The target is a Phage-Barnase-EndoU-ColicinE5/D-RelE like nuclease 3 domain-containing protein from Clostridium.

Target sequence: MLIKDYTEDQIKGLIKIIKDCVCDARYTISLDDNKIENLQFIEEYNINENKRIDILYNIEYTDFCYGLKNMKDGILKNDLYVFCPKRELYNIQGKKELIDIYLKFSIIRNECEEYKVIVSLHKRNKPITYIFRHGTQKLEKEG

Starting antibody Fv, with heavy (HC) and light (LC) chains each numbered sequentially: VH: EVKLLESGPGLVAPSESLSITCTISGFSLTDNTVSWIRQPPGKGLEWLGVIYGKGTTAFNSLFKSRLSITRDNSKSQVFLEMDSLQTDDTAMYYCAKEEEDMGMDYWGQGTSVTVSS VL: EIVMTQSPKFMSTSIGDRVNITCKATQNVTDFLTWYQQKPGQSPQALIFLASYQFTGVPARFTGSGSGTDFTLTINNVKSEDLADYFCLQIFSIQDTFGSGTKLEIK

The two are predicted to dock like this:
């Protein structure tokens, strides 16, 4: 179910769509269906709107991991796109941590035929594959 | 086509060591993650450990002192070694391909190991 | 280490029923939760990943929900071939942990 056969140009194009949506405030954090992990992550690291924009706007194609087939309740939906950038964040005690942020994007069209991005974000502890970082599996820090 | 096949000794005496070979095809060990799981008769699944594409390993803390996972990339084989077997180590032993975010999506058929006093 | 506890341990149901199997984690595992089905004499087969997404080929009547510490596998319109053991798996921590298991019997 992982999709890894993307080209760099496809992912760079995807990133442009995401960044345009972020700049135009055409994005939302997914909170539906009792998904509380996004809110808990935002609260744990005090991620205000400016910090969210900073995290999302600075993704690079080398942060891309893979796509995921989105079959839910028997319905095939748009693919999900996974990025895992590393960021310095301050926890609620004010201590600096270097965090791998698991970002999962769903891209849809709104009523005006404009792109809108639905974002899931939370901490990732395991090693993850970056398909545009040749031959390298990122060594994890204790998280 | 992704396939995994376990090969083990079948019967082992108490206090002896277990060696199981997982032979894989359809994917590269240097790009993928292989996990080991066991299931005692009539009981649940126990995760034992993992070897990542880079060759680093991690183990279930309960078994860490007795386990070793190694591989031979040129032969497409992963090896599980377990020391000091006791009768409660009797189980079906599986290797599986672990996918990021998805868990073990491809499993071998398992190999039965009986530890008999 | 993260302990995963399933309930019920055993369940007997009728064809056509709706069944809920729960999995509770001792720590927040986010959405890194996978559900498995193990039919008698077979290796486990994956049903649901990331708490709610179906693996290819899994019937639509299997759905997953929840996040954090509380997760549910729902089987709608139970069929005779659904006789199996069901396990959750957390993959949030480096040490993966399977749930205690649920045995489903069909009347």
């Amino acid at each position: 179910m992982l999709i890894k056969d993307y080209t760099e140009d496809q992912i760079k194009g995807l990133i442009k769509i995401i960044k345009d949506c972020v700049c135009d405030a055409r994005y939302t954090i997914s909170l539906d269906d009792n998904k509380i992990e996004n809110l808990q992550f935002i609260e744990e690291y005090n991620i205000n709107e400016n910090k969210r924009i900073d995290i999302l706007y600075n993704i690079e194609y080398t942060d891309f991991c893979y796509g995921l087939k989105n079959m839910k309740d028997g319905i095939l939906k748009n693919d999900l796109y996974v990025f895992c950038p590393k960021r310095e964040l301050y926890n609620i005690q004010g201590k600096k941590e270097l965090i791998d942020i698991y970002l999962k994007f769903s891209i849809i069209r709104n009523e005006c035929e404009e792109y809108k991005v639905i974002v899931s974000l939370h901490k990732r502890n395991k090693p993850i594959t970056y398909i545009f970082r040749h031959g390298t599996q990122k060594l994890e820090k204790e998280g | 086509e992704v396939k995994l096949l376990e090969s083990g000794p079948g019967l082992v005496a108490p206090s002896e060591s277990l060696s199981i070979t997982c032979t894989i095809s359809g994917f590269s060990l240097t790009d993928n993650t292989v996990s080991w799981i066991r299931q005692p008769p009539g009981k649940g699944l126990e995760w034992l450990g993992v070897i990542y594409g880079k060759g680093t390993t991690a183990f279930n803390s309960l078994f860490k002192s007795r386990l070793s996972i190694t591989r031979d990339n040129s032969k497409s084989q992963v090896f599980l070694e377990m020391d000091s077997l006791q009768t409660d180590d009797t189980a079906m032993y599986y290797c599986a391909k672990e996918e990021e975010d998805m868990g073990m999506d491809y499993w071998g058929q398992g190999t039965s190991v009986t530890v008999s006093s | 280490e993260i302990v995963m506890t399933q309930s019920p341990k055993f369940m007997s149901t009728s064809i056509g029923d709706r069944v809920n199997i729960t999995c509770k984690a001792t720590q927040n595992v986010t959405d890194f939760l996978t559900w498995y089905q193990q039919k008698p004499g077979q290796s486990p087969q994956a049903l649901i990943f990331l708490a709610s997404y179906q693996f290819t080929g899994v019937p639509a009547r299997f759905t997953g929900s929840g996040s954090g510490t509380d997760f549910t596998l729902t089987i709608n319109n139970v069929k005779s071939e659904d006789l199996a053991d069901y396990f959750c798996l957390q993959i949030f921590s480096i040490q993966d942990t399977f749930g205690s298991g649920t045995k489903l019997e069909i009347k």

All structures and binding outcomes described here are computed predictions, not measurements.

## Variant 1: HC 101 and LC 93

HC D101→S / LC S93→D ranks far lower than the starting sequence. In CDR-H3, D101 hydrogen-bonds to target Y66 and Y102 and forms a salt bridge with R124, while S93 in CDR-L3 only grazes target K126. The variant cannot be placed reliably on the target. A short, uncharged serine could not keep that salt bridge, but either substitution may be responsible.

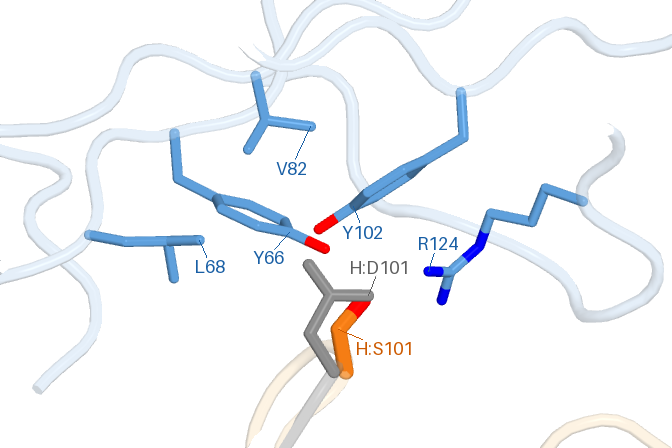
HC D101→S overlaid on the parent pose near target Y66, Y102 and R124, with the old side chain gray, the new one orange and target residues blue. In every panel, a dashed line is a polar contact in that particular model; some don't hold up in repeat predictions, and the text doesn't count them.

## Variant 2: HC 98 and LC 50

HC E98→Y / LC L50→R is predicted to be very harmful. Tyrosine removes the charge that pairs E98, in CDR-H3, with target K126. In CDR-L2, L50 lightly touches target L68, Y102 and K104, so arginine might crowd the site or repel the lysine. With no dependable pose, these explanations cannot be separated.

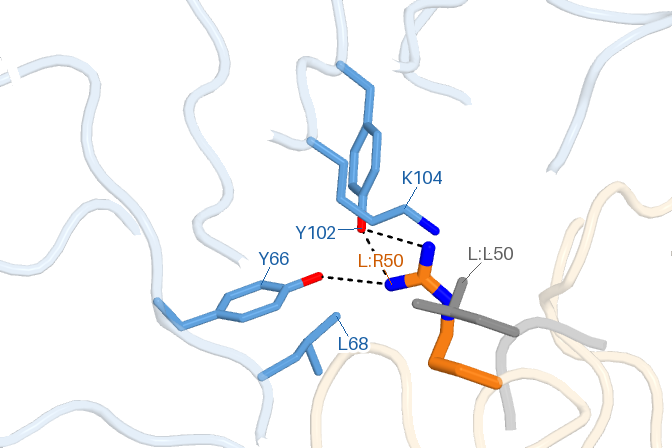
LC L50→R beside target Y66, L68, Y102 and K104.

## Variant 3: HC 54

HC K54→E ranks higher and is carried into the parent sequence. This CDR-H2 position is peripheral: lysine brushes target T136, and glutamate brushes P127 and Q137. These faint contacts do not explain the gain, though a negative charge may suit a stretch of target that includes K126 and K138.

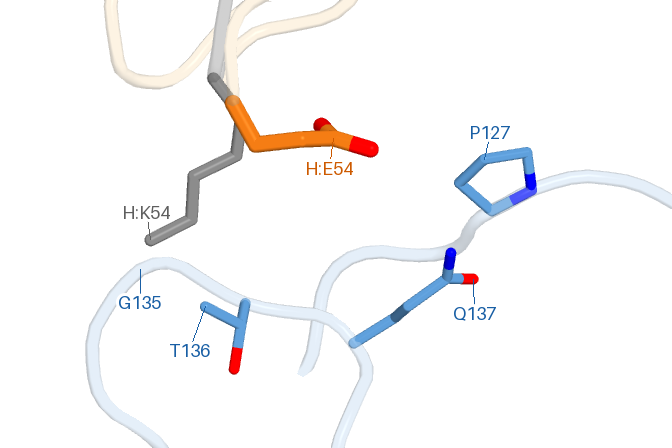
HC K54→E near target P127, T136 and Q137.

## Variant 4: HC 101

HC D101→Y is expected to reduce affinity sharply, and the model finds no convincing pose. This time the aspartate is replaced alone. Tyrosine can hydrogen-bond, but it is bulky and neutral, so the site formed by target Y66, Y102 and R124 appears to favor a compact carboxylate. Losing that group could also account for variant 1.

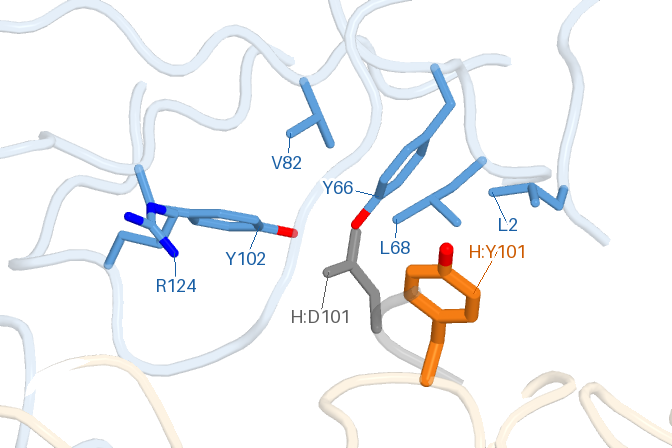
HC D101→Y among target Y66, L68, Y102 and R124.

## Variant 5: HC 98 and LC 50

HC E98→G / LC L50→Y ranks much worse than the parent sequence, with an uncertain pose. As in variant 2, the partner of target K126 is removed and a larger side chain is placed near target L68. Glycine may also loosen CDR-H3. Neither position is changed alone, so the cause remains open.

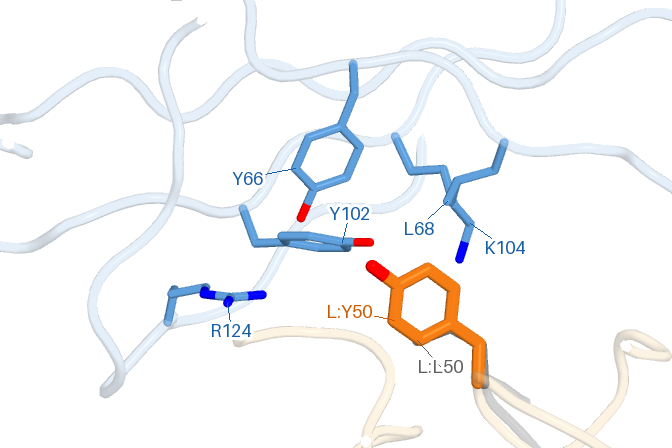
LC L50→Y overlaid on the parent pose near target L68, Y102 and K104.

## Variant 6: LC 32 and LC 92

With LC F32→Y / LC F92→P, the design ranks far lower. In CDR-L1, tyrosine keeps the phenylalanine's contacts with target Y102 and H122 and adds a hydrogen bond to H122. In CDR-L3, proline gives up the packing against target N125 and only skims K35.

The pose shifts. HC E99 and E100 gain salt bridges to target K4, but HC M102 leaves target M1 and LC N28 loses its hydrogen bond to target Q40. Proline may reshape the loop, though its effect is not isolated.

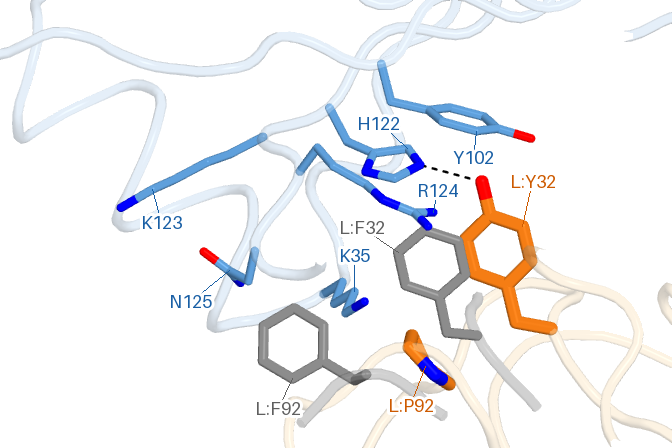
LC F32→Y / LC F92→P with target K35, Y102, H122 and N125.

## Variant 7: LC 31

LC D31→K is predicted to be strongly harmful. The CDR-L1 aspartate forms a salt bridge with target K104 and a hydrogen bond with H122, despite lying near the like-charged E37. Lysine instead pairs with target D33 and approaches the positive K72, while LC Y53 and Q54 lose packing against target K72 and M71. The original contacts seem to be worth more than relief from repulsion by E37.

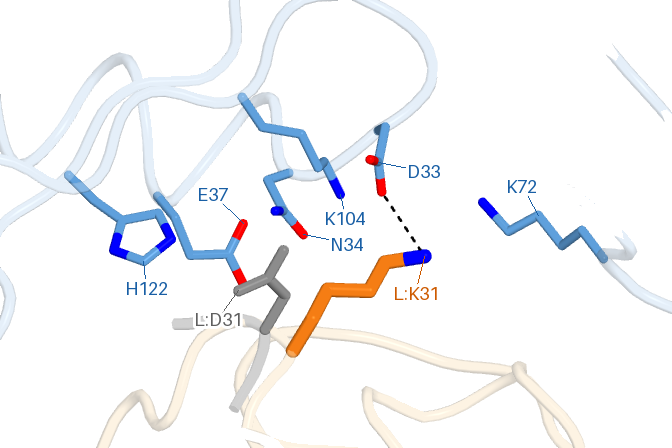
LC D31→K with target D33, E37, K72, K104 and H122.

## Variant 8: HC 99 and LC 53

HC E99→R / LC Y53→W ranks far worse. E99 in CDR-H3 rests against target L2, and Y53 in CDR-L2 lies against target N70, K72 and L80. The variant has no trustworthy pose, and either the reversed charge or the larger ring could be the cause.

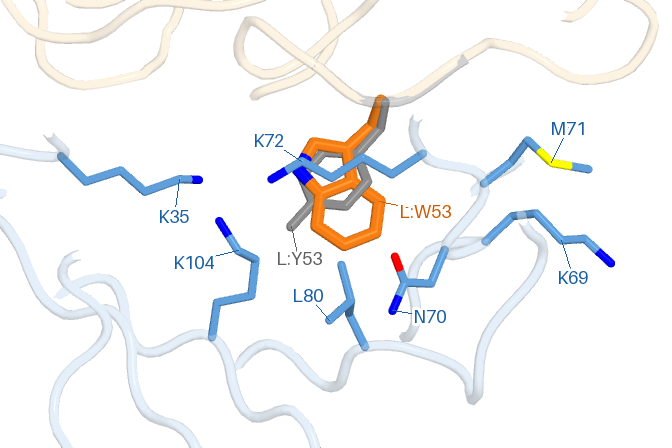
LC Y53→W overlaid on the parent pose near target N70, K72 and L80.

## Variant 9: HC 52

HC Y52→W is expected to enhance affinity and joins the parent sequence. Both CDR-H2 residues sit against target P127. Prolines pack well against aromatic faces, so the broader indole plausibly fits better.

Elsewhere, LC F49 and L50 settle against target L68 and HC E99 gains a salt bridge to target K4, while HC D101 loses its contacts with target Y102 and HC E100 leaves target Y66. The benefit may therefore extend beyond the proline contact.

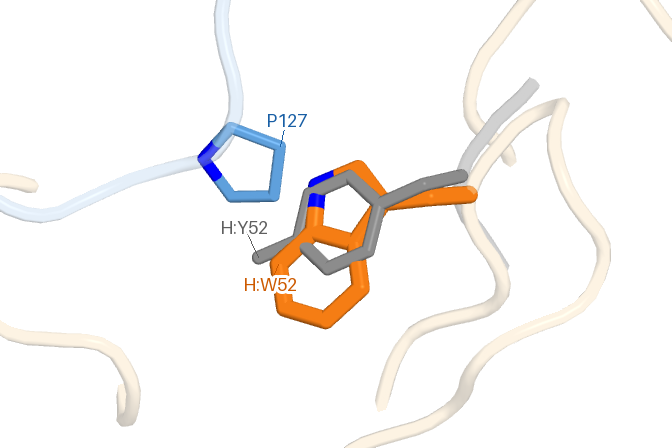
HC Y52→W against target P127.

## Variant 10: LC 30

LC T30→N ranks much lower than the updated parent sequence. Threonine in CDR-L1 nestles against target E37 and H122, whereas asparagine retains only a faint touch on H122. Nearby, LC D31 loses its hydrogen bond to target H122, LC F32 leaves target R124, and LC S67 loses its hydrogen bond to target E37. With these neighbors, asparagine seems to unsettle the loop, at a cost that contacts gained by the heavy chain do not repay.

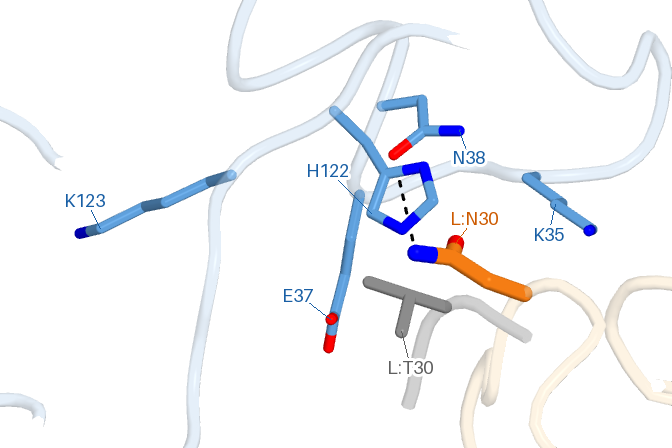
LC T30→N near target E37 and H122.

## Variant 11: LC 53

A large drop in affinity is predicted for LC Y53→K, which cannot be docked with confidence. In the parent sequence, the ring lies against target K72 and L80. Lysine removes that flat surface and brings a positive charge near K72, and both changes could hurt.

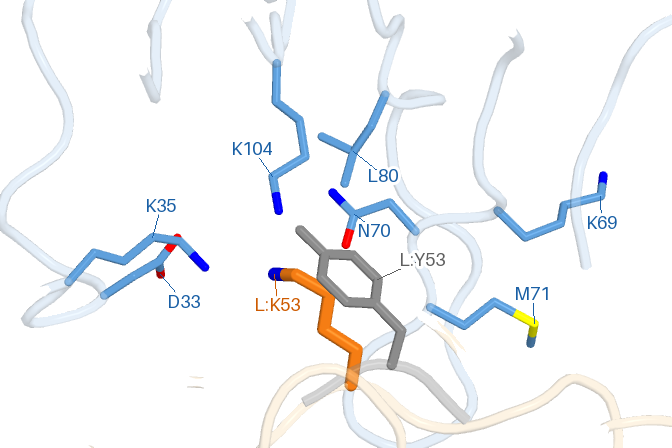
LC Y53→K near target K35, N70, L80 and K104.

## Variant 12: LC 53

LC Y53→W alone also ranks far lower, again without a reliable pose. Keeping an aromatic ring is not enough, which suggests that the space by target K72 and L80 suits tyrosine's size or its hydroxyl. This substitution could have been sufficient to cause the drop in variant 8.

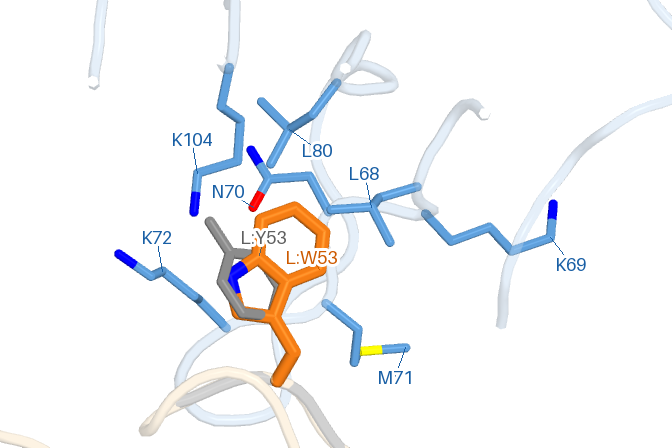
LC Y53→W overlaid on the parent pose near target N70, K72 and L80.

## Variant 13: LC 49

LC F49→L is predicted to be very harmful. Although it belongs to the framework, F49 contacts target L68 directly. Leucine is still hydrophobic, but it is smaller and lacks a flat face, so it may leave this patch poorly filled. The modelled pose is too uncertain to confirm that.

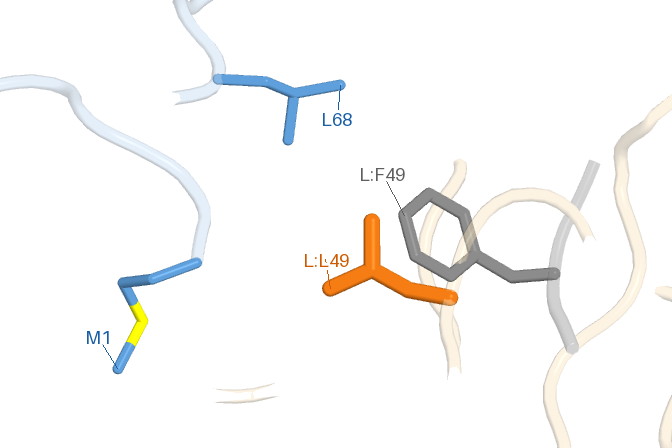
LC F49→L beside target M1 and L68.

## Variant 14: LC 32

LC F32→Y ranks worse, though less severely than the pair in variant 6 did against its own parent. Phenylalanine contacts target Y102, H122 and R124; tyrosine keeps only H122, to which it adds a hydrogen bond. HC D101 regains target Y102, but HC E98 and E99 lose their salt bridges to target K126 and K4. The new hydrogen bond apparently does not pay for the rearrangement.

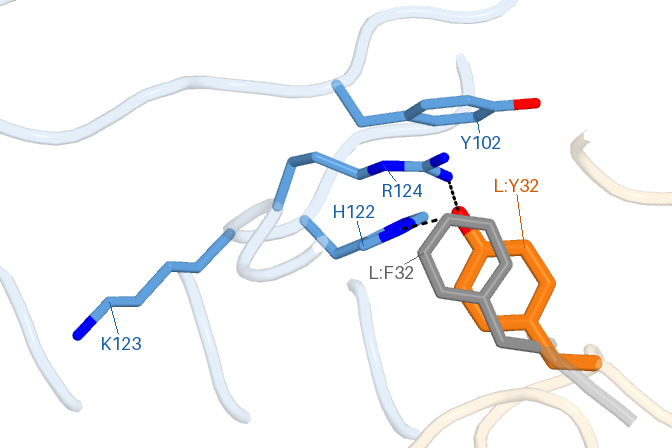
LC F32→Y with target Y102, H122 and R124.

## Variant 15: LC 30 and LC 32

LC T30→N / LC F32→E ranks higher, and both substitutions enter the parent sequence. N30 keeps the contact with target E37 but not H122. E32 trades the ring's packing for light contact with target H122 and R124. HC E100 now lies against target L2 and Y66, and HC D101 recovers its hydrogen bond to target Y102, although losses include the hydrogen bond from LC D31 to target H122.

LC T30→N alone ranks much lower on the same parent, so E32 changes the outcome in this pairing. Its charge may complement target R124, though no salt bridge is modelled. E32 is not tested alone, so whether N30 contributes is unknown.

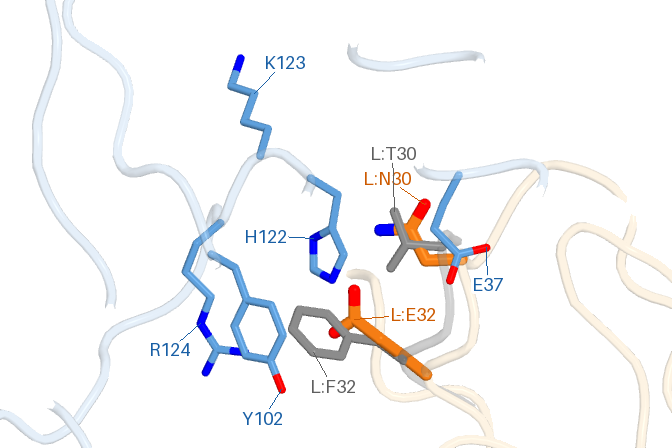
LC T30→N / LC F32→E with target E37, Y102, H122 and R124.

## Variant 16: LC 56

LC T56→S is predicted to be harmless but no improvement, so the parent sequence keeps threonine. At this edge of CDR-L2, threonine grazes target K69 and serine grazes M1. Elsewhere, HC E54 gains contact with target K138 and LC D31 loses a salt bridge to target K35. The methyl group seems to matter little.

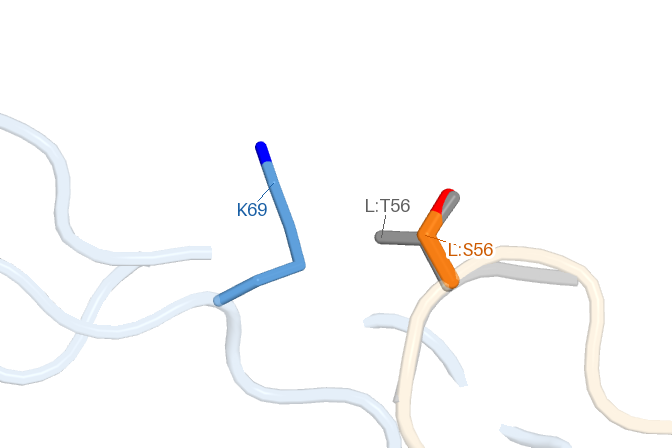
LC T56→S near target K69.

## Variant 17: LC 52

LC S52→D leaves the ranking about level and is not retained. The CDR-L2 serine rests against target K72, and aspartate keeps that contact while adding salt bridges to K35 and K72. Ion pairs with flexible surface lysines may only just repay the cost of displacing water from the charges.

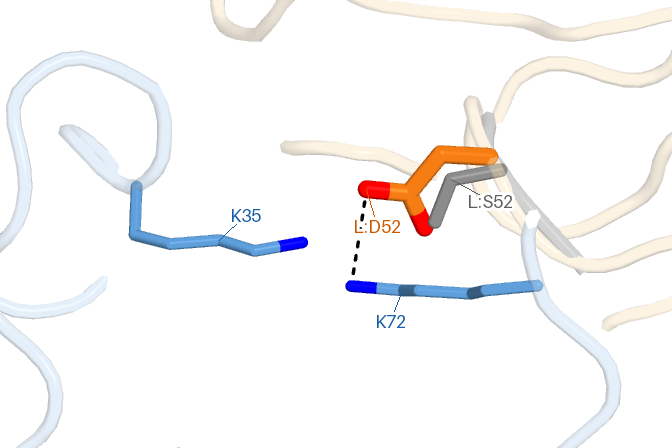
LC S52→D with target K35 and K72.

## What the predictions favor

The best design is variant 15, which carries HC Y52→W / HC K54→E / LC T30→N / LC F32→E. It ranks far higher than the start and has a confidently predicted interface.

Final sequence: VH: EVKLLESGPGLVAPSESLSITCTISGFSLTDNTVSWIRQPPGKGLEWLGVIWGEGTTAFNSLFKSRLSITRDNSKSQVFLEMDSLQTDDTAMYYCAKEEEDMGMDYWGQGTSVTVSS VL: EIVMTQSPKFMSTSIGDRVNITCKATQNVNDELTWYQQKPGQSPQALIFLASYQFTGVPARFTGSGSGTDFTLTINNVKSEDLADYFCLQIFSIQDTFGSGTKLEIK

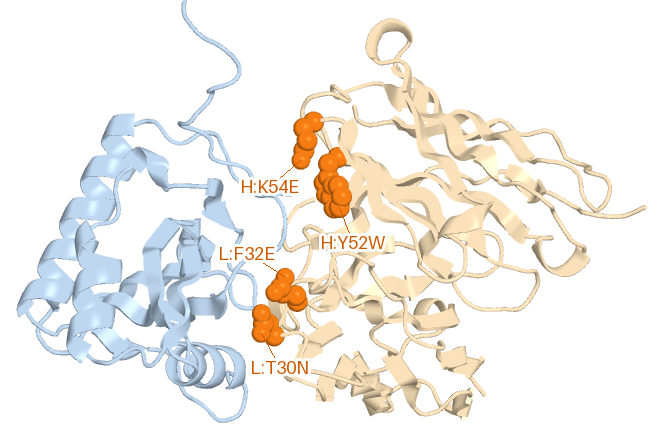
The final complex, with the target pale blue, the binder pale orange and side chains that differ from the start shown as orange spheres.

The predictions favor acidic side chains facing the target's basic residues. The clearest cases are HC D101, set among target Y66, Y102 and R124, and LC D31, paired with target K35 and K104. Glutamate is also favored at HC 54 and, alongside N30, at LC 32. HC E100 hydrogen-bonds to target T129, HC M102 covers target M1 and L2, and LC D96 pairs with target K126, although none of these three is varied.

The packing sites favor particular rings: tryptophan at HC 52 against target P127, phenylalanine at LC 49 against target L68, and tyrosine at LC 53 against target N70, K72 and L80. LC 52 and LC 56 tolerate the small changes tried.

The predictions argue against lysine at LC 31, tyrosine at HC 101 or LC 32, leucine at LC 49, and lysine or tryptophan at LC 53. Changing HC E98 and LC L50 together is also disfavored. An added hydrogen bond or salt bridge does not guarantee a higher rank, and LC 30 and 32 are best judged as a pair, since asparagine at 30 is favored here only with glutamate at 32.